The target is peptide deformylase from the Patescibacteria group.

Target sequence: MILPITTYPTPSLFEASEHIDAPFLLRKETQTLIDNMIDTMYADDGIGLAAPQIGKNIQLCVIGRDAFKDHDNPQDTALINPRWEPMSRKKVWDTEGCLSVPKTYGKVRRYKEIRVVAKDRTGKELIFEAKGFLARVIQHEVDHLNGILFIDKAKGIYTV

Starting binder: MSRPIRSRVEFFYKDGSRETKIVETIEEAAYEAHKRIEEGALKVRAFNLDDGDRLLFEIEVPQ

Computed backbone of the complex, before any changes:
Amino acid sequence: MILPITTYPTPSLFEASEHIDAPFLLRKETQTLIDNMIDTMYADDGIGLAAPQIGKNIQLCVIGRDAFKDHDNPQDTALINPRWEPMSRKKVWDTEGCLSVPKTYGKVRRYKEIRVVAKDRTGKELIFEAKGFLARVIQHEVDHLNGILFIDKAKGIYTV
Amino acid sequence: MSRPIRSRVEFFYKDGSRETKIVETIEEAAYEAHKRIEEGALKVRAFNLDDGDRLLFEIEVPQ
Repeated sequence: MILPITTYPTPSLFEASEHIDAPFLLRKETQTLIDNMIDTMYADDGIGLAAPQIGKNIQLCVIGRDAFKDHDNPQDTALINPRWEPMSRKKVWDTEGCLSVPKTYGKVRRYKEIRVVAKDRTGKELIFEAKGFLARVIQHEVDHLNGILFIDKAKGIYTV
Repeated sequence: MSRPIRSRVEFFYKDGSRETKIVETIEEAAYEAHKRIEEGALKVRAFNLDDGDRLLFEIEVPQ
């Protein structure tokens, strides 16, 4: 099912998201929400979507399989309670856009390589290294879970 | 963030000339559009090559 995307400057986009415990994660409603978020992400040509963007301030995001193309076992992935830390000091500037800030783009500097710790949708520990585009997507989506939009970090913002 | 979408970007200039570029993401298409408008393009269209040339965006500079 396709869910409405919340757009800037809706207040929920600026709020920190709540931790998800195992009972909440395993509810049928939460599993359906994950499926609907994946559907919504693809319907709007997204590679990532965070729960605040559909009006739910919980520590959940989804990443499309094409972001994993240069990593092992590419698949559409839900990240529950995700956190990351840089694996090196290297940062890269590249252009970002956001489904919640329509027609708006800008250059954002992100870490090139990060280590990610989360739960998968079944509640199992998920730990992996993300590089390049995948690293950028994950940093972008986790920022949403902290109430941060890419425009808060971008230089040279423009509209199309 | 937007997913990688192979995009055809068309640029239209005052003298009636056109330019076309293929890029691998919407973000690249938007960047190219922004750059060419700063350099004098009057209109830019971007199309999704992976979805029947569906229009991604259009920019027309006010005259």

Every structure and binding outcome described here is computed, not measured.

## Candidate 1: A30I

With A30I, the binder is predicted to bind the target less readily than the starting design. Ala30, in the binder's first helix, rests against target Tyr105. With isoleucine there, no reliable binding pose emerges, which suggests that a larger, branched side chain does not fit. The starting design remains the incumbent, the best design so far.

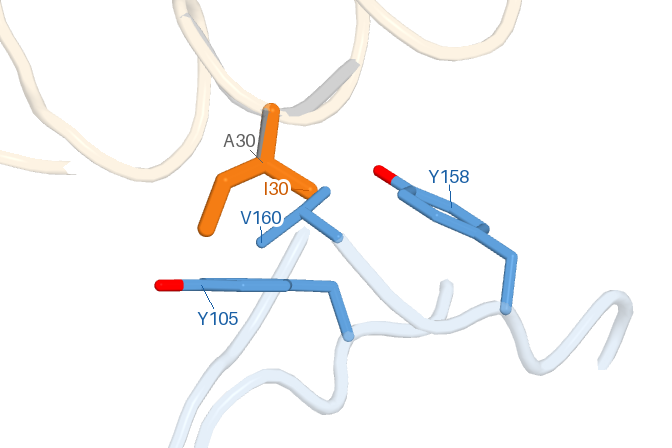
A30I laid onto the earlier pose, with the old side chain gray, the new one orange, and target Tyr105, Tyr158 and Val160 blue. The close-ups each come from a single predicted structure, whose polar contacts are dashed; the text goes by what most predictions agree on, which may be fewer bonds.

## Candidate 2: S2G and Y31E

Following S2G and Y31E, the target is expected to be bound better than by the incumbent. In the binder's helix, Tyr31 lies against target Lys107. Glu31 forms a salt bridge with that lysine, adds a hydrogen bond to target Thr95 and keeps the backbone hydrogen bond to target Tyr158, although it sits near the target's negative Asp94.

Binder loop residue 2 only grazes the target before and after, but neighboring Met1 trades a backbone hydrogen bond to target Glu141 for one to Gly97 and gains contact with Phe133. Binder Pro4 also reaches target Asp66. Charge pairing and a more flexible loop may both help, and both mutations carry forward.

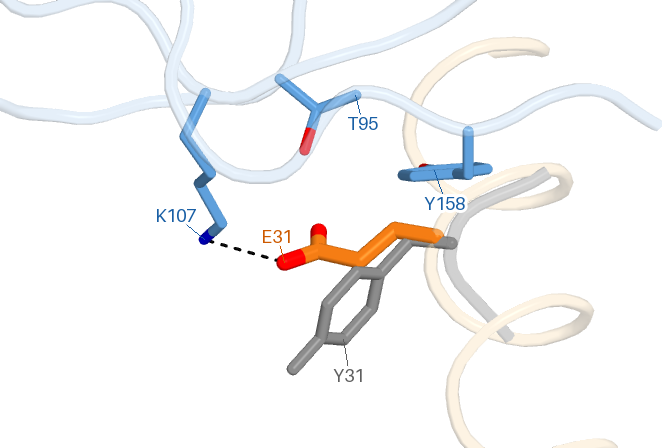
Y31E beside target Thr95, Lys107 and Tyr158.

## Candidate 3: A30V and E31W

Assessed with A30V and E31W, the binder falls far short of the incumbent in predicted binding. It can no longer be placed on the target with confidence. Tryptophan cannot keep the salt bridge to target Lys107, and valine may crowd target Tyr105, so either helix mutation could be responsible.

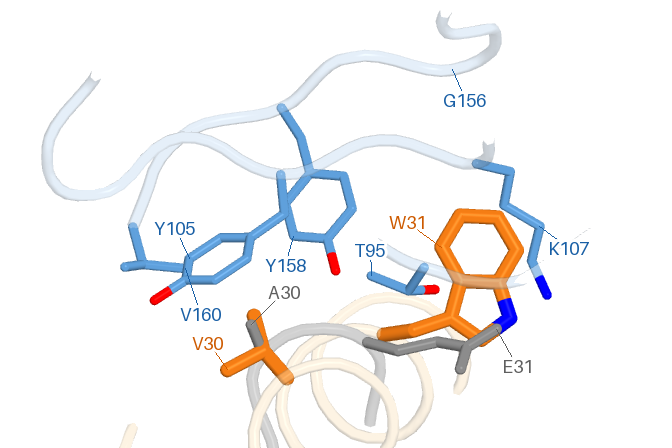
E31W and A30V near target Thr95, Tyr105, Lys107 and Tyr158.

## Candidate 4: E27D and I59V

When E27D and I59V are introduced, the modelled complex is weaker. From the binder's helix, Glu27 touches target Thr95, Glu96 and Tyr105, whereas the shorter aspartate reaches only Tyr105. In the binder's fourth strand, Val59 still meets target Val160, which loses binder Phe57 and gains Ala30. Lost reach at position 27 is a plausible cause, though neither mutation is tested alone.

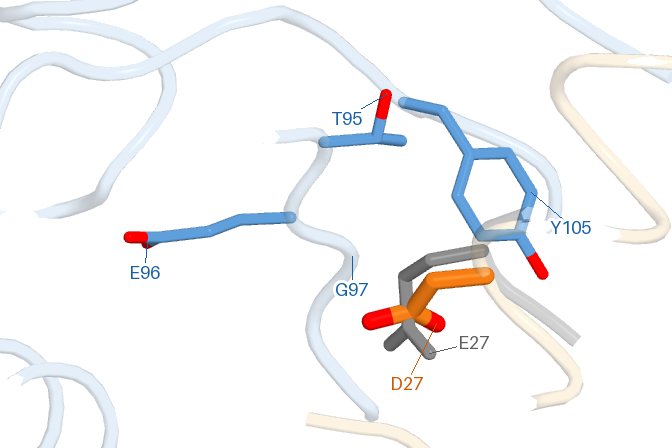
E27D with target Thr95, Glu96, Gly97 and Tyr105.

## Candidate 5: E31Y and E39R

Carrying E31Y and E39R, the binder is predicted to bind less readily. Restoring Tyr31 replaces the salt bridge to target Lys107 with simple packing and removes the hydrogen bond to target Thr95. Binder Met1 also rearranges, leaving target Gly97 and Phe133. Position 39, further along the helix, makes no lasting contact in either form, so the result points toward the value of Glu31.

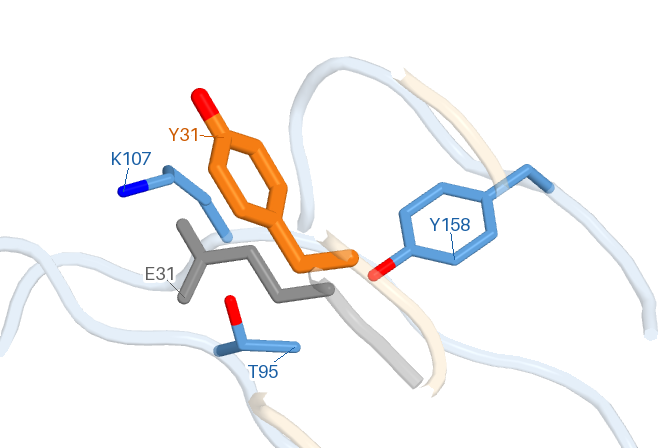
E31Y beside target Thr95, Lys107 and Tyr158.

## Candidate 6: I26A and E27K

Following I26A and E27K, the target is expected to be bound far worse than by the incumbent. No dependable pose remains. In the binder's helix, Ile26 only brushes target Tyr105, while Glu27 fits against target Thr95, Glu96 and Tyr105. Lysine may spoil that fit, or alanine may weaken the helix's support within the binder.

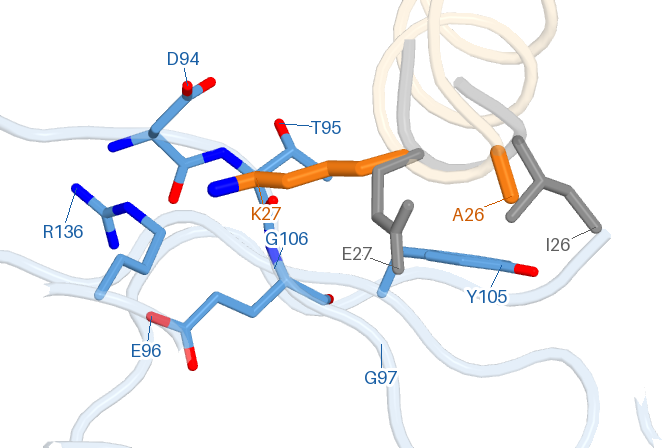
E27K and I26A laid onto the earlier pose, near target Thr95, Glu96 and Tyr105.

## Candidate 7: I26F and F57W

Assessed with I26F and F57W, the binder is predicted to underperform the incumbent by a wide margin. Binder Ile26 lies at the edge of target Tyr105, and Phe57, in the fourth strand, leans on target Val160. Enlarging both may disturb how helix and sheet fit together, but there is no trustworthy pose to confirm this.

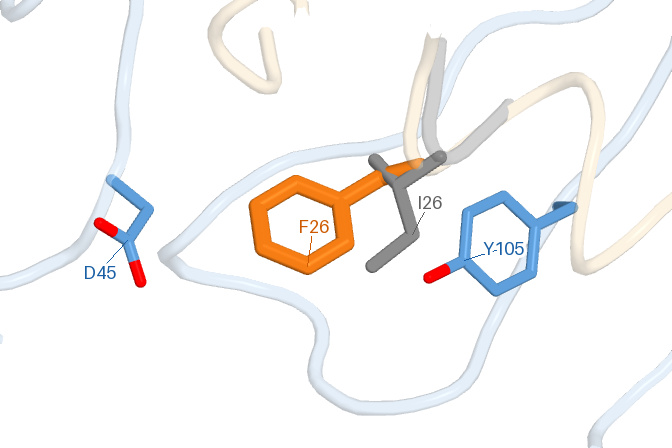
I26F with target Asp45 and Tyr105.

## Candidate 8: A30I and I59E

When A30I and I59E are introduced, the computed complex is much weaker. Its geometry is also uncertain. Isoleucine beside target Tyr105 is already unfavorable on its own in the starting design. Replacing binder Ile59 with a negative charge next to the target's hydrophobic Val160 may add to the cost.

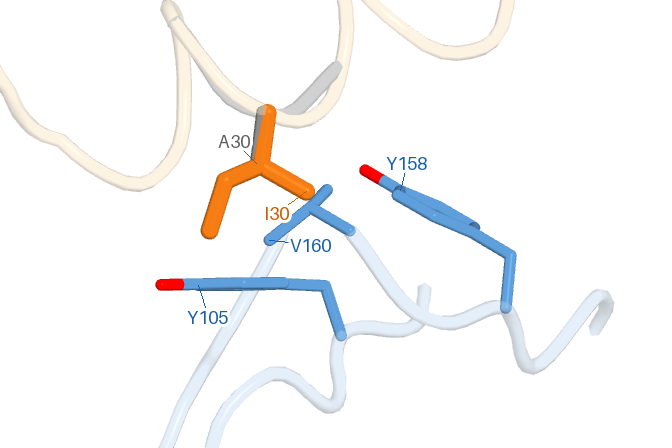
A30I laid onto the earlier pose, near target Tyr105, Tyr158 and Val160.

## Candidate 9: G2L

With G2L, the binder is predicted to bind less readily. Glycine hardly touches the target, while leucine settles against target Gly97, Leu99 and Tyr105. Its neighbors change partners, however: binder Met1 gives up target Gly97 and Phe133 while gaining hydrogen bonds to Gly48 and Glu141, and binder Pro4 leaves target Asp66. The added packing apparently fails to pay for rearranging the loop.

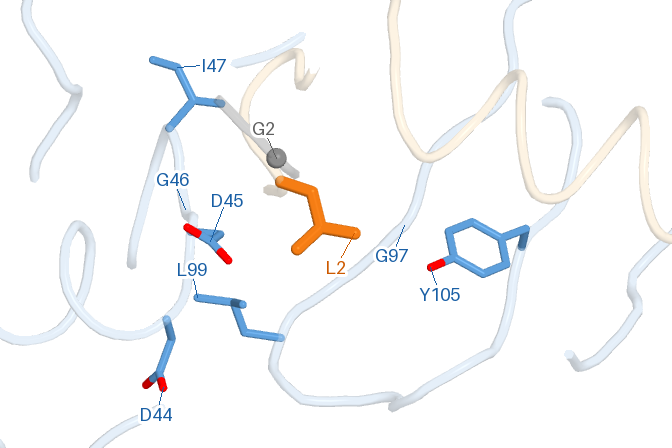
G2L among target Ile47, Gly97, Leu99 and Tyr105.

## Candidate 10: E27I

Following E27I, the target is expected to be bound far worse than by the incumbent. Without Glu27 against target Thr95, Glu96 and Tyr105, the binder has no convincing placement. This single mutation shows that the position matters. Taken with the aspartate and lysine candidates, it suggests a need for both reach and an acidic tip.

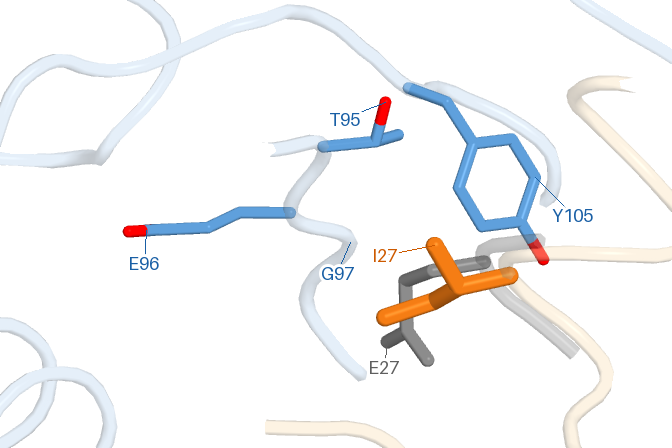
E27I with target Thr95, Glu96, Gly97 and Tyr105.

## Candidate 11: E28A

Assessed with E28A, the binder outperforms the incumbent in predicted binding. Neither side chain at this helix position makes a steady target contact, so contacts do not explain the gain. Alanine may stabilize the helix or ease repulsion from the binder's own Glu27 and Glu31. E28A carries forward.

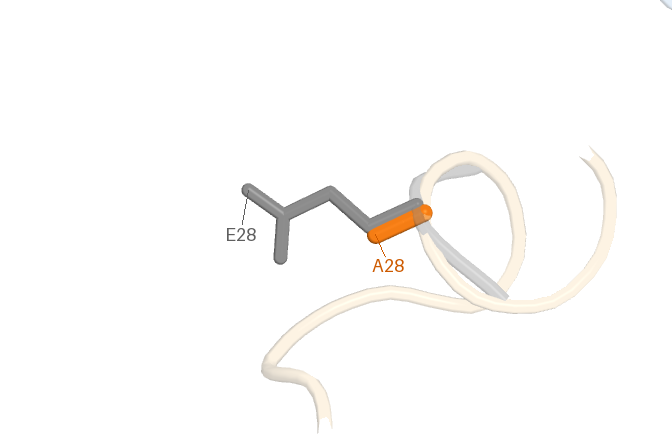
E28A, with no target residue close enough to draw.

## Candidate 12: M1F and I59Y

When M1F and I59Y are introduced, the modelled complex is much weaker. In the incumbent, Met1 nestles among target Glu96, Phe133, Arg136, Val137 and His140, and its backbone hydrogen-bonds to Ile47 and Gly97. The candidate has no reliable pose. A rigid ring may not fit where flexible methionine does, though the bulkier tyrosine beside target Val160 could contribute.

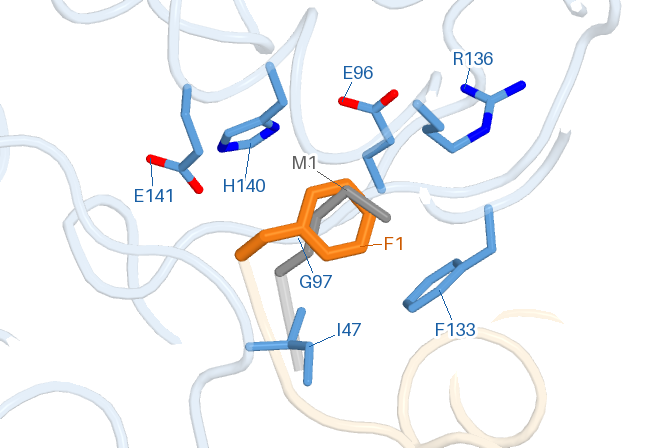
M1F among target Ile47, Glu96, Phe133, Arg136 and His140.

## Candidate 13: R6E and I59K

Carrying R6E and I59K, the binder is predicted to bind more readily. Lys59 keeps isoleucine's contact with target Val160 and adds a hydrogen bond to the backbone of target Thr159. Lysine suits such a site because its hydrocarbon stem can pack while its amine donates a hydrogen bond. Binder loop position 6 has no stable target contact either way, but an indirect contribution remains possible. Both mutations join the incumbent.

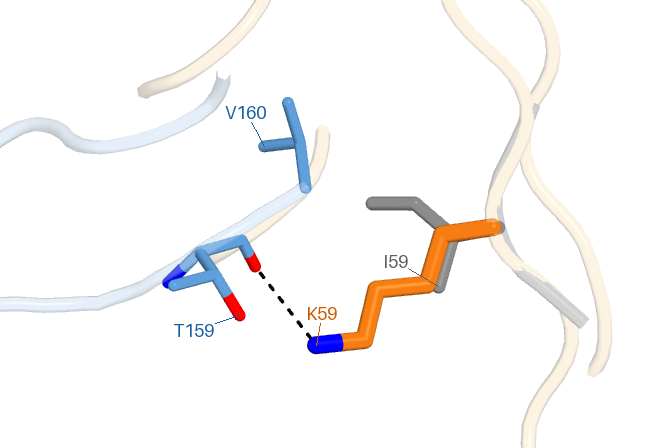
I59K beside target Thr159 and Val160.

## Candidate 14: R3K and K59Y

Following R3K and K59Y, the target is expected to be bound worse than by the incumbent. In the binder's opening loop, Lys3 keeps arginine's contacts with target Asp45 and Ile47 and forms a salt bridge to Asp45, but loses Tyr42. Binder Tyr59 still touches target Val160, without the hydrogen bond to Thr159. Either loss could outweigh the new salt bridge.

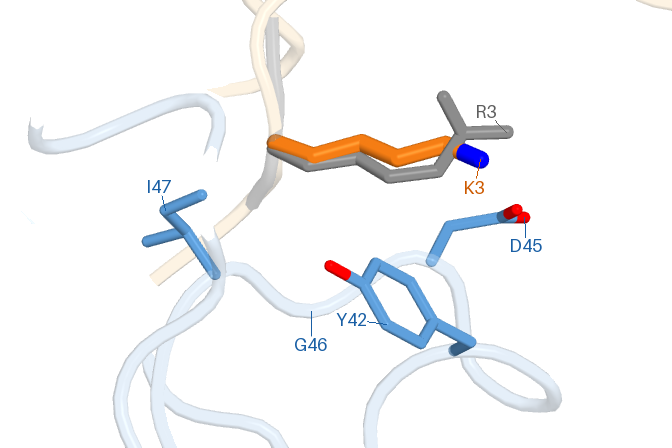
R3K with target Tyr42, Asp45, Gly46 and Ile47.

## Candidate 15: M1E

Assessed with M1E, the binder is predicted to underperform the incumbent. The pose shifts. Glutamate contacts target Asp94 and Phe133, abandoning methionine's backbone bonds to Ile47 and Gly97 and its packing with Glu96, Arg136, Val137 and His140. A carboxylate is probably ill suited to this partly hydrophobic pocket.

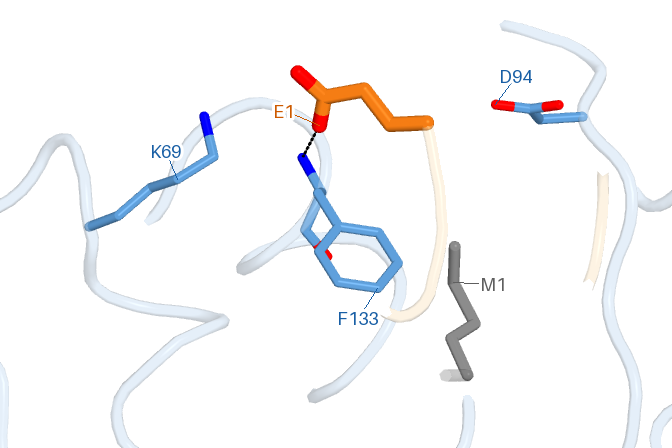
M1E with the old binder laid onto the new pose, near target Lys69, Asp94 and Phe133.

## Candidate 16: R18I and V44A

When R18I and V44A are introduced, the computed complex is about as tight as before. These positions, in the binder's second and third strands, make no persistent target contact before or after, which fits the neutral result. The incumbent stays.

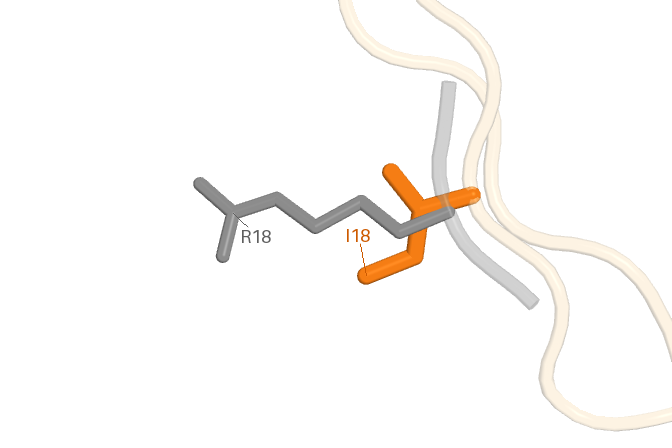
R18I, with no target residue near enough to show.

## Candidate 17: G2S and A28D

With G2S and A28D, the binder is predicted to bind less readily. Ser2 skims the same target residues as glycine, but binder Pro4 loses target Ile47 and Asp66, while binder Ile5 gains Asp45. Asp28 has no steady target contact, returns a negative charge to the helix and is a poorer helix former than alanine. Loop and helix effects cannot be separated here.

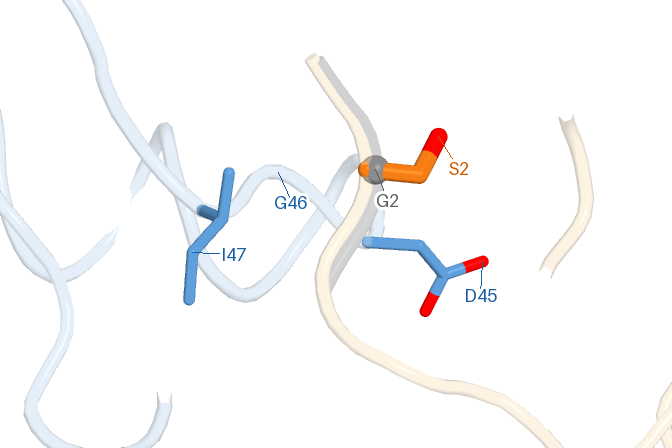
G2S beside target Asp45, Gly46 and Ile47.

## Candidate 18: I26F and A30E

Following I26F and A30E, the target is expected to be bound far worse than by the incumbent. Both helix mutations add bulk near target Tyr105, and no credible pose results. Crowding would fit the earlier enlargements at these positions, though the added charge may also matter.

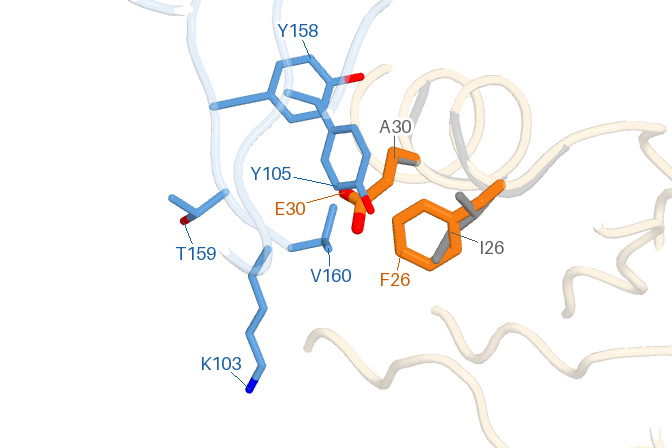
I26F and A30E laid onto the earlier pose, near target Tyr105, Tyr158 and Val160.

## What the target wants

The best design is candidate 13, which carries S2G, R6E, E28A, Y31E and I59K and is predicted to bind far better than the start.

Final binder: MGRPIESRVEFFYKDGSRETKIVETIEAAAEEAHKRIEEGALKVRAFNLDDGDRLLFEKEVPQ

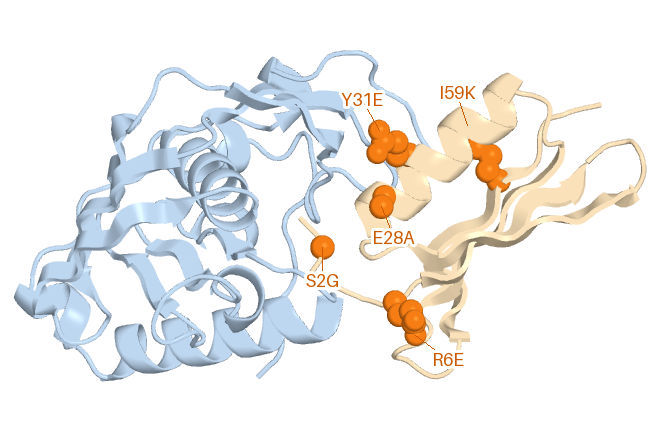
The final complex, with the target pale blue, the binder pale orange and the side chains that differ from the start as orange spheres.

The predictions favor an opening binder loop with flexible, hydrophobic Met1 in the pocket around target Phe133, Val137 and His140, followed by glycine. Binder Arg3 then spans target Tyr42, Asp45 and Ile47, and binder Pro4 meets Ile47, Asp66 and Phe133.

In the binder's helix, they favor long, acidic Glu27 against target Thr95, Glu96 and Tyr105, small Ala30 against Tyr105, and Glu31 paired with target Lys107. Alanine is preferred at binder position 28, despite making no steady contact. In the fourth strand, Lys59 offers both packing and a hydrogen bond at the target's C-terminal end. Binder His34 on target Tyr158, Arg54 paired with target Asp45 and Phe57 on target Val160 complete the interface, although none is tested alone.

The predictions disfavor glutamate at binder position 1, leucine at 2, and isoleucine at 27 or 30. Less directly, paired mutations argue against other replacements at 27 and 30, changes to Ile26, and aromatic rings at 1, 31 and 59.